Designing a minibinder against an NRDE family protein from Imperialibacter

Target sequence: MCLITFAWKHHPNYQLILVANRDEFYERPTAPLGYWNDNPDILGGRDLKEGGTWMGMHRSGRMTAITNHRDLTNIKASAPSRGNLTKDFLAGTQSSPSFYEGVKGQLDLFNGFNLLTLENNELYYFNNIQKELLQVKPGIYGLSNAFLDTPWPKVQKAKRYFEVTLKKDHPSATEMIEWMGDGELAPDEQLPVTGVSADWEKQLSAMCIQTESYGTCCTTVITVDNNGRVEYTEKTYPKGNRKSGIITVQFPC

Starting binder: MSEYMRQIAQDIIIDMDESETEIFLAELQRAKARSEPGSPESKLLQEMIELTQDYIETLRRAAQ

Here is the predicted structure of the unmutated complex.
């Protein structure tokens, strides 16, 4: 499960500001943020179980992020990995409309998903439920496990923090990581870390989830300024065999 | 409330494979065992256990 909030062509100094939490089993093998060995122009974390990713960038400025979309009516146990969609978009050169046309006949093979694609300073969204490619208009958005901008409480809360941050001329990745993960944990953070907390309703409603075996593994911030300069920051939380750390990569595109 | 919490619980489990779902089910069962019987928390955990058990059965049937 993933929570994304982003500002597209809204902030006066940035084309894109994106903040995301990746929720996963702590023991699921994952490579941290880095350039990929088999495609050194791709930057992102990597799902080592399936070989794809939940989000990443190409040095050309292509970006993608994927969330699961809840499909209550049809679960496909042998479906292809949705991380192949992100990998294929990052490795290719097609426009978002051409990429969509190429995959639209196969959308029903996948479990439910939402996909964001950025290329050529154009941001697009589609999902395999509505099956419609939409060009994202300037604004502030949230995305979790429903449709784009579905007003879930955690989506609304993330957008409220983001609106305060967006008033700054140069919002910092540190500040955005704080309210997306560390900031939510800091006031009462010492308590939720146990995973055996008595308040499961509070845990399930949180922007940053922590149970014994499952929860928020990392928080990512991507900024693209008006000159196309990228800053890509990932904070990994210390759970399972993961070590705490922050990685920042910058590149012109 | 219950519909909203049900949707969140389903979003957590939907990407789990059978092994991961069994690990999560065991966690929920331990949490319920520690909860006060008849409490709102115990009832929520029981609903989550039932959803997770139903999902395991779906995965097993799809694998046959």
């Amino acid at each position: 499960m993933c929570l994304i909030t982003f500002a597209w062509k809204h902030h006066p100094n940035y084309q894109l500001i994106l903040v995301a939490n990746r929720d996963e089993f702590y023991e699921r093998p994952t490579a941290p943020l880095g350039y990929w060995n088999d495609n050194p122009d791709i930057l992102g974390g990597r799902d080592l179980k399936e070989g794809g990713t939940w989000m990443g960038m190409h040095r050309s400025g292509r970006m993608t992020a994927i969330t699961n979309h809840r499909d209550l009516t049809n679960i496909k146990a042998s479906a292809p990995s949705r991380g192949n969609l992100t990998k294929d978009f990052l490795a290719g050169t097609q426009s978002s409309p051409s990429f969509y046309e190429g995959v639209k006949g196969q959308l029903d093979l996948f479990n439910g998903f939402n996909l964001l694609t950025l290329e050529n300073n154009e941001l697009y969204y589609f999902n395999n439920i509505q099956k419609e490619l939409l060009q994202v208009k300037p604004g502030i958005y949230g995305l979790s496990n429903a449709f784009l901008d579905t007003p879930w409480p955690k989506v609304q809360k993330a957008k409220r923090y983001f609106e305060v941050t967006l008033k700054k001329d140069h919002p910092s990745a540190t500040e955005m990581i704080e309210w997306m993960g560390d900031g939510e944990l800091a006031p009462d953070e010492q308590l939720p870390v146990t995973g055996v907390s008595a308040d499961w309703e509070k845990q399930l409603s949180a922007m940053c989830i922590q149970t014994e075996s499952y929860g928020t593994c990392c928080t990512t911030v991507i900024t693209v300024d008006n000159n196309g300069r990228v800053e890509y920051t990932e904070k990994t939380y210390p759970k399972g065999n993961r070590k705490s750390g922050i990685i920042t990569v910058q590149f012109p595109c | 409330m219950s519909e909203y919490m049900r949707q969140i619980a389903q979003d957590i489990i939907i990407d789990m494979d059978e092994s991961e779902t069994e690990i999560f089910l065991a966690e929920l069962q331990r949490a319920k065992a520690r909860s006060e019987p008849g409490s709102p928390e115990s009832k929520l955990l029981q609903e989550m256990i039932e959803l997770t058990q139903d999902y395991i059965e779906t995965l097993r049937r799809a694998a046959q």

None of these binders has been made or tested; all structures and effects on binding are computed predictions.

Mutant 1. The edits p.Tyr4Phe and p.Leu28Ile are made on the starting binder, which is the first baseline, or best design so far. The binder's Tyr4, in helix 1, rests against target Trp152 and Pro153, and its Leu28, in helix 2, against target Trp200. The predicted affinity shows a large decline from the baseline. The mutant cannot be placed reliably on the target, so there are no new contacts to read. Losing a hydroxyl and moving a methyl branch look like mild changes, and this pair cannot tell us which matters. Both are dropped.

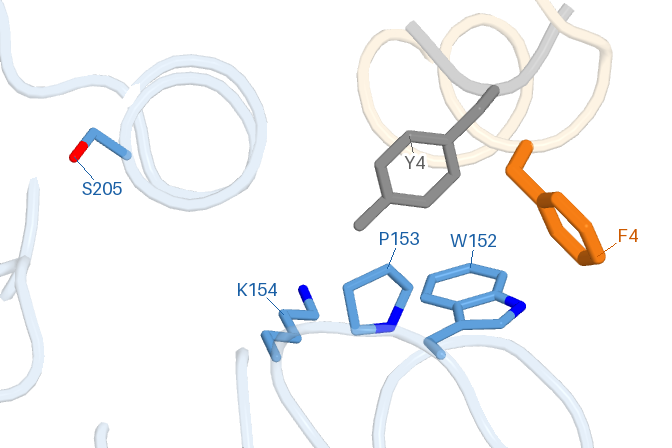
The edit p.Tyr4Phe near target Trp152, Pro153 and Ser205, with the old side chain in gray, the new one in orange and target residues in blue. Each close-up shows one of several predicted models, with close polar atoms joined by dashes; the description keeps to bonds found in a majority of the models.

Mutant 2. This mutant combines p.Glu27Tyr and p.Glu41Val. The binder's Glu27, in helix 2, lies against target Trp200 and Glu212 and hydrogen-bonds to Thr211, Ser213 and the backbone of Glu212 and Ser213. Its Glu41, in helix 3, only grazes target residues 197 to 200. Given these edits, the mutant is expected to fall far short of the baseline in binding. No dependable binding arrangement emerges. A bulky tyrosine probably cannot reproduce the carboxylate's hydrogen bonds, although the valine may share the blame. Neither edit is kept.

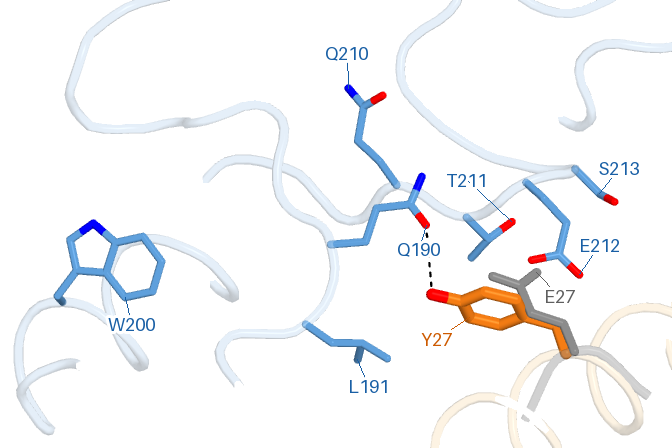
The edit p.Glu27Tyr near target Trp200, Thr211, Glu212 and Ser213.

Mutant 3. The edit p.Tyr4Ser removes the binder ring that meets target Trp152 and Pro153. When it comes to this edit, predicted binding stays about where it was. Ser4 makes no lasting contact, while a backbone hydrogen bond appears between binder Gln7 and target Arg70. Either that bond compensates or the ring contributes little in this baseline. Tyr4 stays.

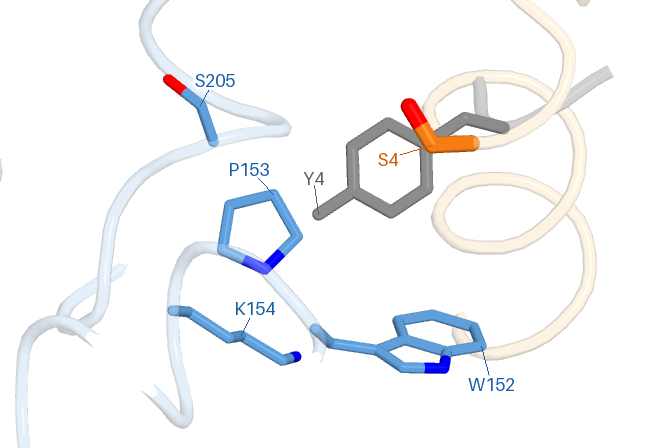
The edit p.Tyr4Ser near target Trp152, Pro153 and Ser205.

Mutant 4. The edit p.Phe24Ser changes a residue in the binder's helix 2 that leans on target Trp200. If the binder takes on this edit, its engagement with the target is predicted to be severely impaired. Its position on the target becomes uncertain. A small polar serine probably cannot supply the broad nonpolar surface that phenylalanine offers the tryptophan. The edit is discarded.

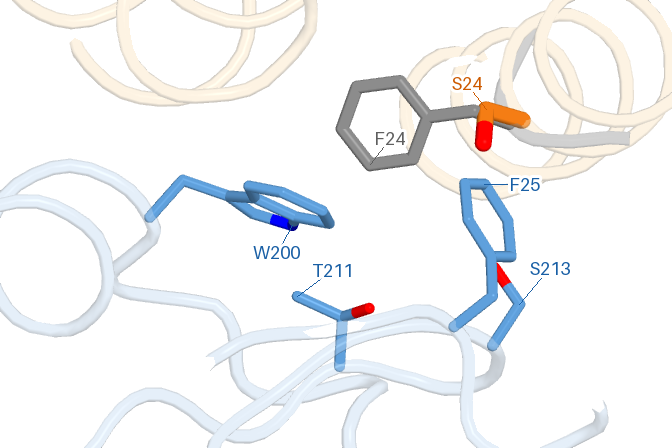
The edit p.Phe24Ser, superposed on the baseline's pose, near target Phe25, Trp200, Thr211 and Ser213.

Mutant 5. Here the edits are p.Met16Phe and p.Leu45Val. The binder's Met16, in the loop after helix 1, touches target Tyr214, and its Leu45, in helix 3, touches target Trp200. Modelled binding after these edits remains comparable. Phe16 keeps Tyr214 and also reaches target Phe25, and Val45 still meets Trp200. Both positions remain hydrophobic, which may be enough, though a gain at one could be hiding a loss at the other. The baseline is unchanged.

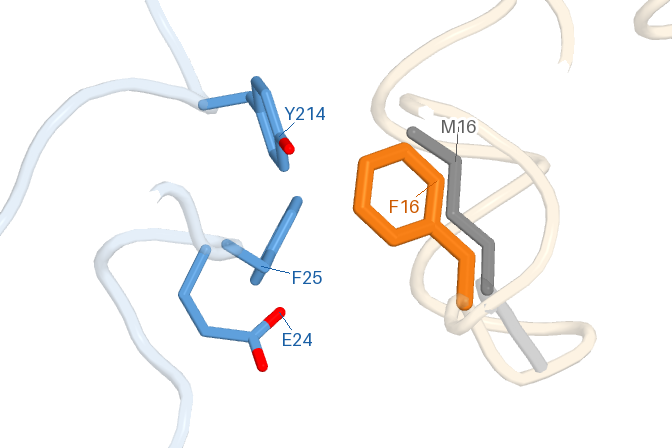
The edit p.Met16Phe near target Glu24, Phe25 and Tyr214.

Mutant 6. The next pair is p.Gln10Gly and p.Leu45Tyr. The binder's Gln10, in helix 1, sits against target Leu72, and its Leu45 against target Trp200. The computed affinity falls steeply from the baseline. The prediction gives no trustworthy complex. Glycine removes a contacting side chain and tends to destabilize helices, while tyrosine may be too large for a site that accepted valine. Either could be responsible, and both are set aside.

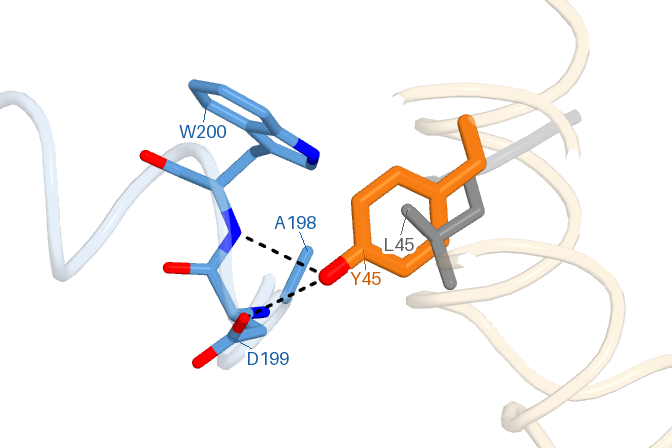
The edit p.Leu45Tyr near target Ala198, Asp199 and Trp200.

Mutant 7. The edit p.Gln7Tyr replaces a glutamine in the binder's helix 1 that lies along target Arg70. With this edit, the mutant is expected to bind less well than the baseline. It has no reliable placement, so any explanation is tentative: a rigid ring may fit beside the arginine less easily than a slender, flexible amide. Gln7 is retained.

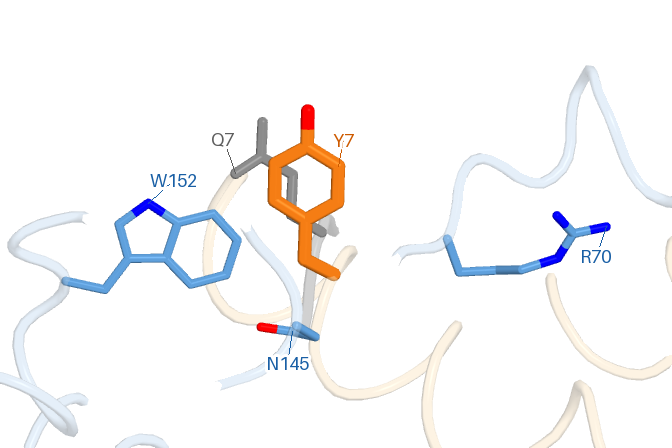
The edit p.Gln7Tyr near target Arg70, Asn145 and Trp152.

Mutant 8. The edits p.Phe24Ile and p.Leu45Met alter two binder residues that both contact target Trp200. For this pair, predicted binding gets much worse. The way the mutant would sit on the target is unresolved. Taken with the serine in mutant 4, this suggests that position 24 needs an aromatic ring's size and flat shape as well as its hydrophobicity, though the methionine's effect is not separated out. Neither edit goes forward.

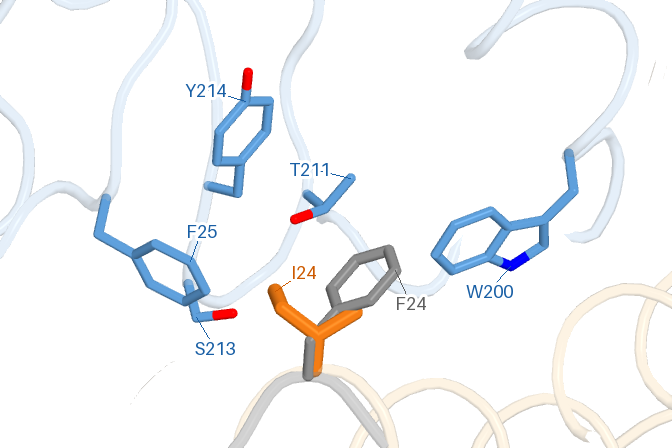
The edit p.Phe24Ile, superposed on the baseline's pose, near target Phe25, Trp200 and Tyr214.

Mutant 9. The edit p.Glu20Ala shortens a residue early in the binder's helix 2. Glu20 touches target Phe25 and forms a salt bridge with target Arg28, but also lies near the like charge of target Glu24. With alanine here, engagement with the target will likely be greatly weakened. The prediction settles on no credible complex. The salt bridge and the contact with Phe25 seem to be worth more than any relief from repulsion. Glu20 stays.

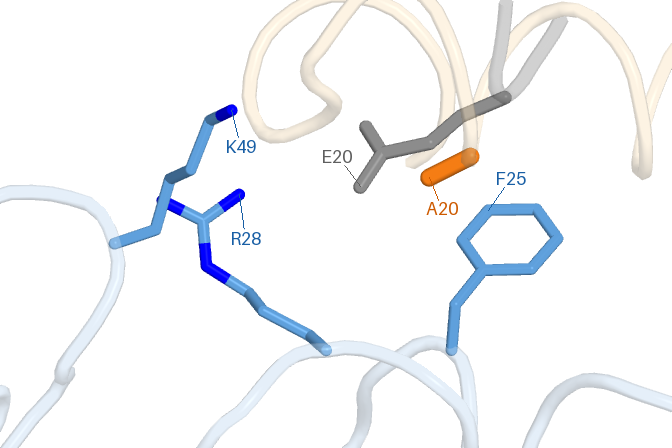
The edit p.Glu20Ala near target Phe25, Arg28 and Lys49.

Mutant 10. This mutant carries p.Gln10His and p.Glu41Asp. The binder's Gln10 contacts target Leu72, and its Glu41 skims the target's 197 to 200 stretch. Predicted binding after these edits improves. His10 keeps the Leu72 contact, while Asp41 settles against target Ala198 and Trp200 and hydrogen-bonds to their backbone. Elsewhere, binder Tyr4 and Ile8 reach target Ser205, binder Phe24 reaches target Tyr214, and binder Met48 leaves target Trp200. The shorter acid plausibly holds its carboxylate at a better distance from the backbone, but neither edit is tried alone. Both enter the new baseline.

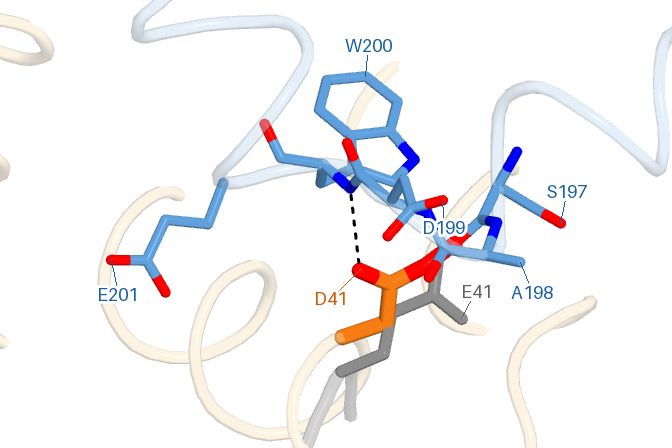
The edit p.Glu41Asp near target Ala198, Asp199 and Trp200.

Mutant 11. The edit p.Ala9Leu enlarges a residue in the binder's helix 1 that has no persistent contact with the target. The predicted affinity shows an improvement over the baseline. Leu9 makes no lasting target contact either, although binder Met16 gains target Phe25 and binder Ile8 loses target Ser205. These shifts do not clearly explain the result; leucine may help by firming up the binder's own fold. It joins the baseline.

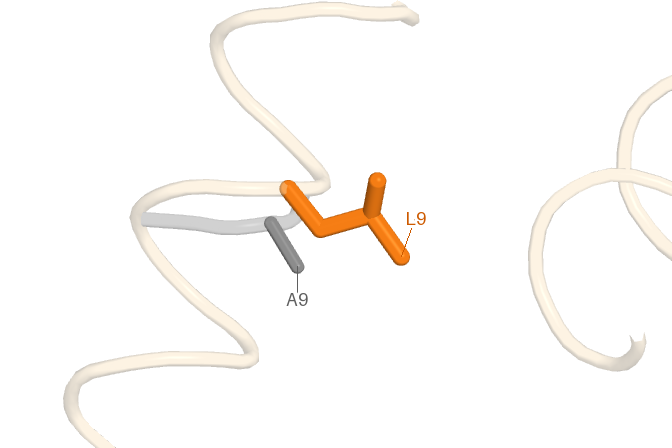
The edit p.Ala9Leu, with no target residue close enough to be drawn.

Mutant 12. The edits p.Ser19Tyr and p.Ile23Val both fall in the binder's helix 2. Ser19 has no regular partner on the target, and Ile23 rests on target Phe25. Given these edits, the mutant is expected to surpass the baseline in binding. Tyr19 only brushes target Glu27, Val23 keeps the Phe25 contact, and binder Glu20 recovers the salt bridge with target Arg28 seen in the starting design. The pair may seat the helix better for that bridge, but the credit cannot be divided. Both are carried forward.

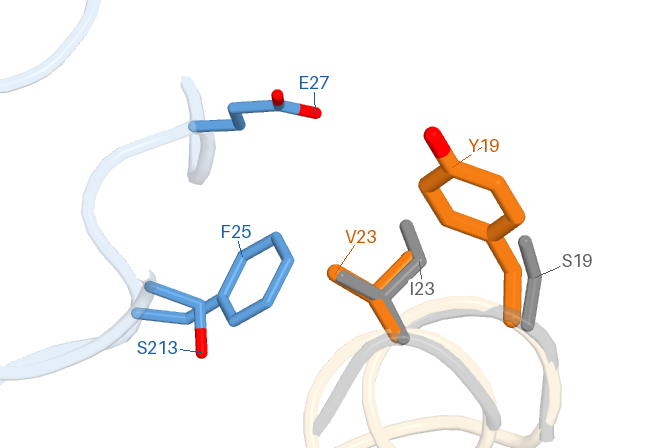
The edits p.Ile23Val and p.Ser19Tyr near target Phe25, Glu27 and Ser213.

Mutant 13. The pair p.Tyr4Phe and p.Leu28Ile returns on the current baseline. The binder's Tyr4 now touches target Trp152, Pro153 and Ser205 and hydrogen-bonds to Ser205, while its Leu28 still meets target Trp200. With these two edits, predicted binding gets much worse. Phe4 and Ile28 keep the same neighbors, but the hydrogen bond disappears, as does a salt bridge between binder Glu3 and target Arg70. Those polar losses may contribute, although the missing hydrogen bond cannot explain mutant 1, whose baseline lacked it. The pair is dropped.

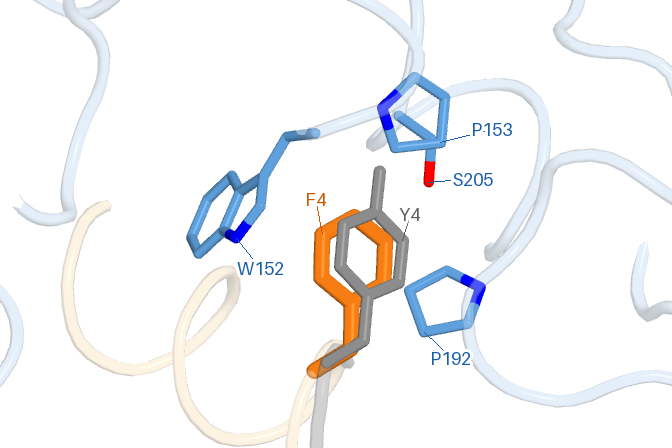
The edit p.Tyr4Phe near target Trp152, Pro153, Pro192 and Ser205.

Mutant 14. Now p.Tyr4Phe is made alone, removing the binder hydroxyl that bonds to target Ser205. If the binder takes on this edit, its engagement with the target will likely be impaired. Phe4 stays against target Trp152 and Pro153 but loses Ser205 entirely. Binder Ile8 also loses target Trp152, while binder Met48 gains target Leu204. The hydroxyl probably helps anchor helix 1 in this baseline. That role would depend on context, since serine was tolerated in the starting design, where the bond had not formed. Tyr4 is kept.

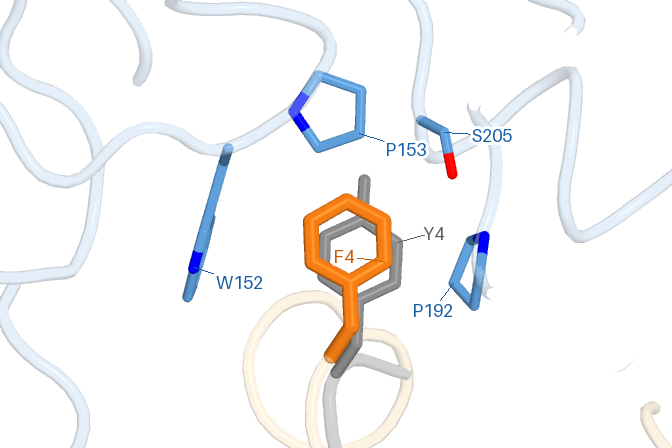
The single edit p.Tyr4Phe near target Trp152, Pro153 and Ser205.

Mutant 15. The edits are p.Leu28Ile and p.Glu47Asp. The binder's Leu28 contacts target Trp200, and its Glu47, in helix 3, has no stable target contact. Computed binding after these edits remains comparable. Ile28 still meets Trp200, and Asp47 finds no steady partner. Binder Asp41 and Met48 gain contacts with target Trp200 and Leu204 respectively, while the bridge from binder Glu3 to target Arg70 is lost. Isoleucine therefore seems tolerable here, unless Asp47 masks a cost. The contacts do not explain why it fares so poorly alongside Phe4. The baseline stands.

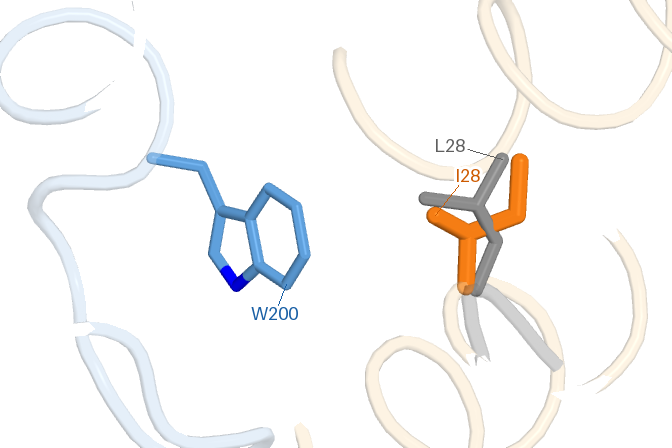
The edit p.Leu28Ile beside target Trp200.

The best design overall is mutant 12, which carries p.Ala9Leu, p.Gln10His, p.Ser19Tyr, p.Ile23Val and p.Glu41Asp. It is predicted to bind far better than the starting binder, with a confidently modelled interface.

Final binder: MSEYMRQILHDIIIDMDEYETEVFLAELQRAKARSEPGSPDSKLLQEMIELTQDYIETLRRAAQ

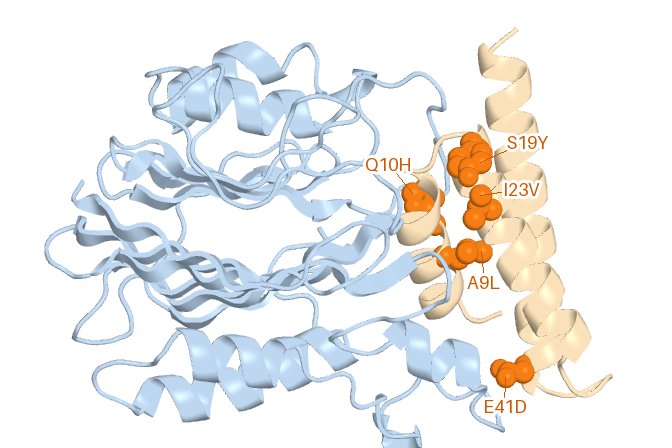
The whole final complex, with the target in pale blue, the binder in pale orange and the side chains that differ from the start as orange spheres.

The predictions favor a binder that surrounds target Trp200 with nonpolar side chains, here at binder positions 28, 31, 44, 45 and 48, with aliphatic residues such as leucine at 28 and 45. They favor phenylalanine at binder position 24, which ends up against target Tyr214, and hydrophobic residues at 16 and 23 against target Phe25. In helix 1, the preferred set is Tyr4 reaching target Ser205, Gln7 beside target Arg70, and His10 against target Leu72, with Leu9 probably helping indirectly.

Around these contacts, the predictions favor well-placed acids on the binder: Glu20 for target Arg28 and Lys49, Glu27 for target residues 211 to 213, and Asp41 for the backbone around target Trp200. Binder Asp15 and Asp17 also pair with target Arg82 and Lys49, though neither is varied. The changes to avoid are alanine at binder position 20, serine at 24, tyrosine at 7 and phenylalanine at 4. On the weaker evidence of paired edits, the predictions also disfavor isoleucine at 24, tyrosine at 27 or 45, glycine at 10, valine at 41 and methionine at 45.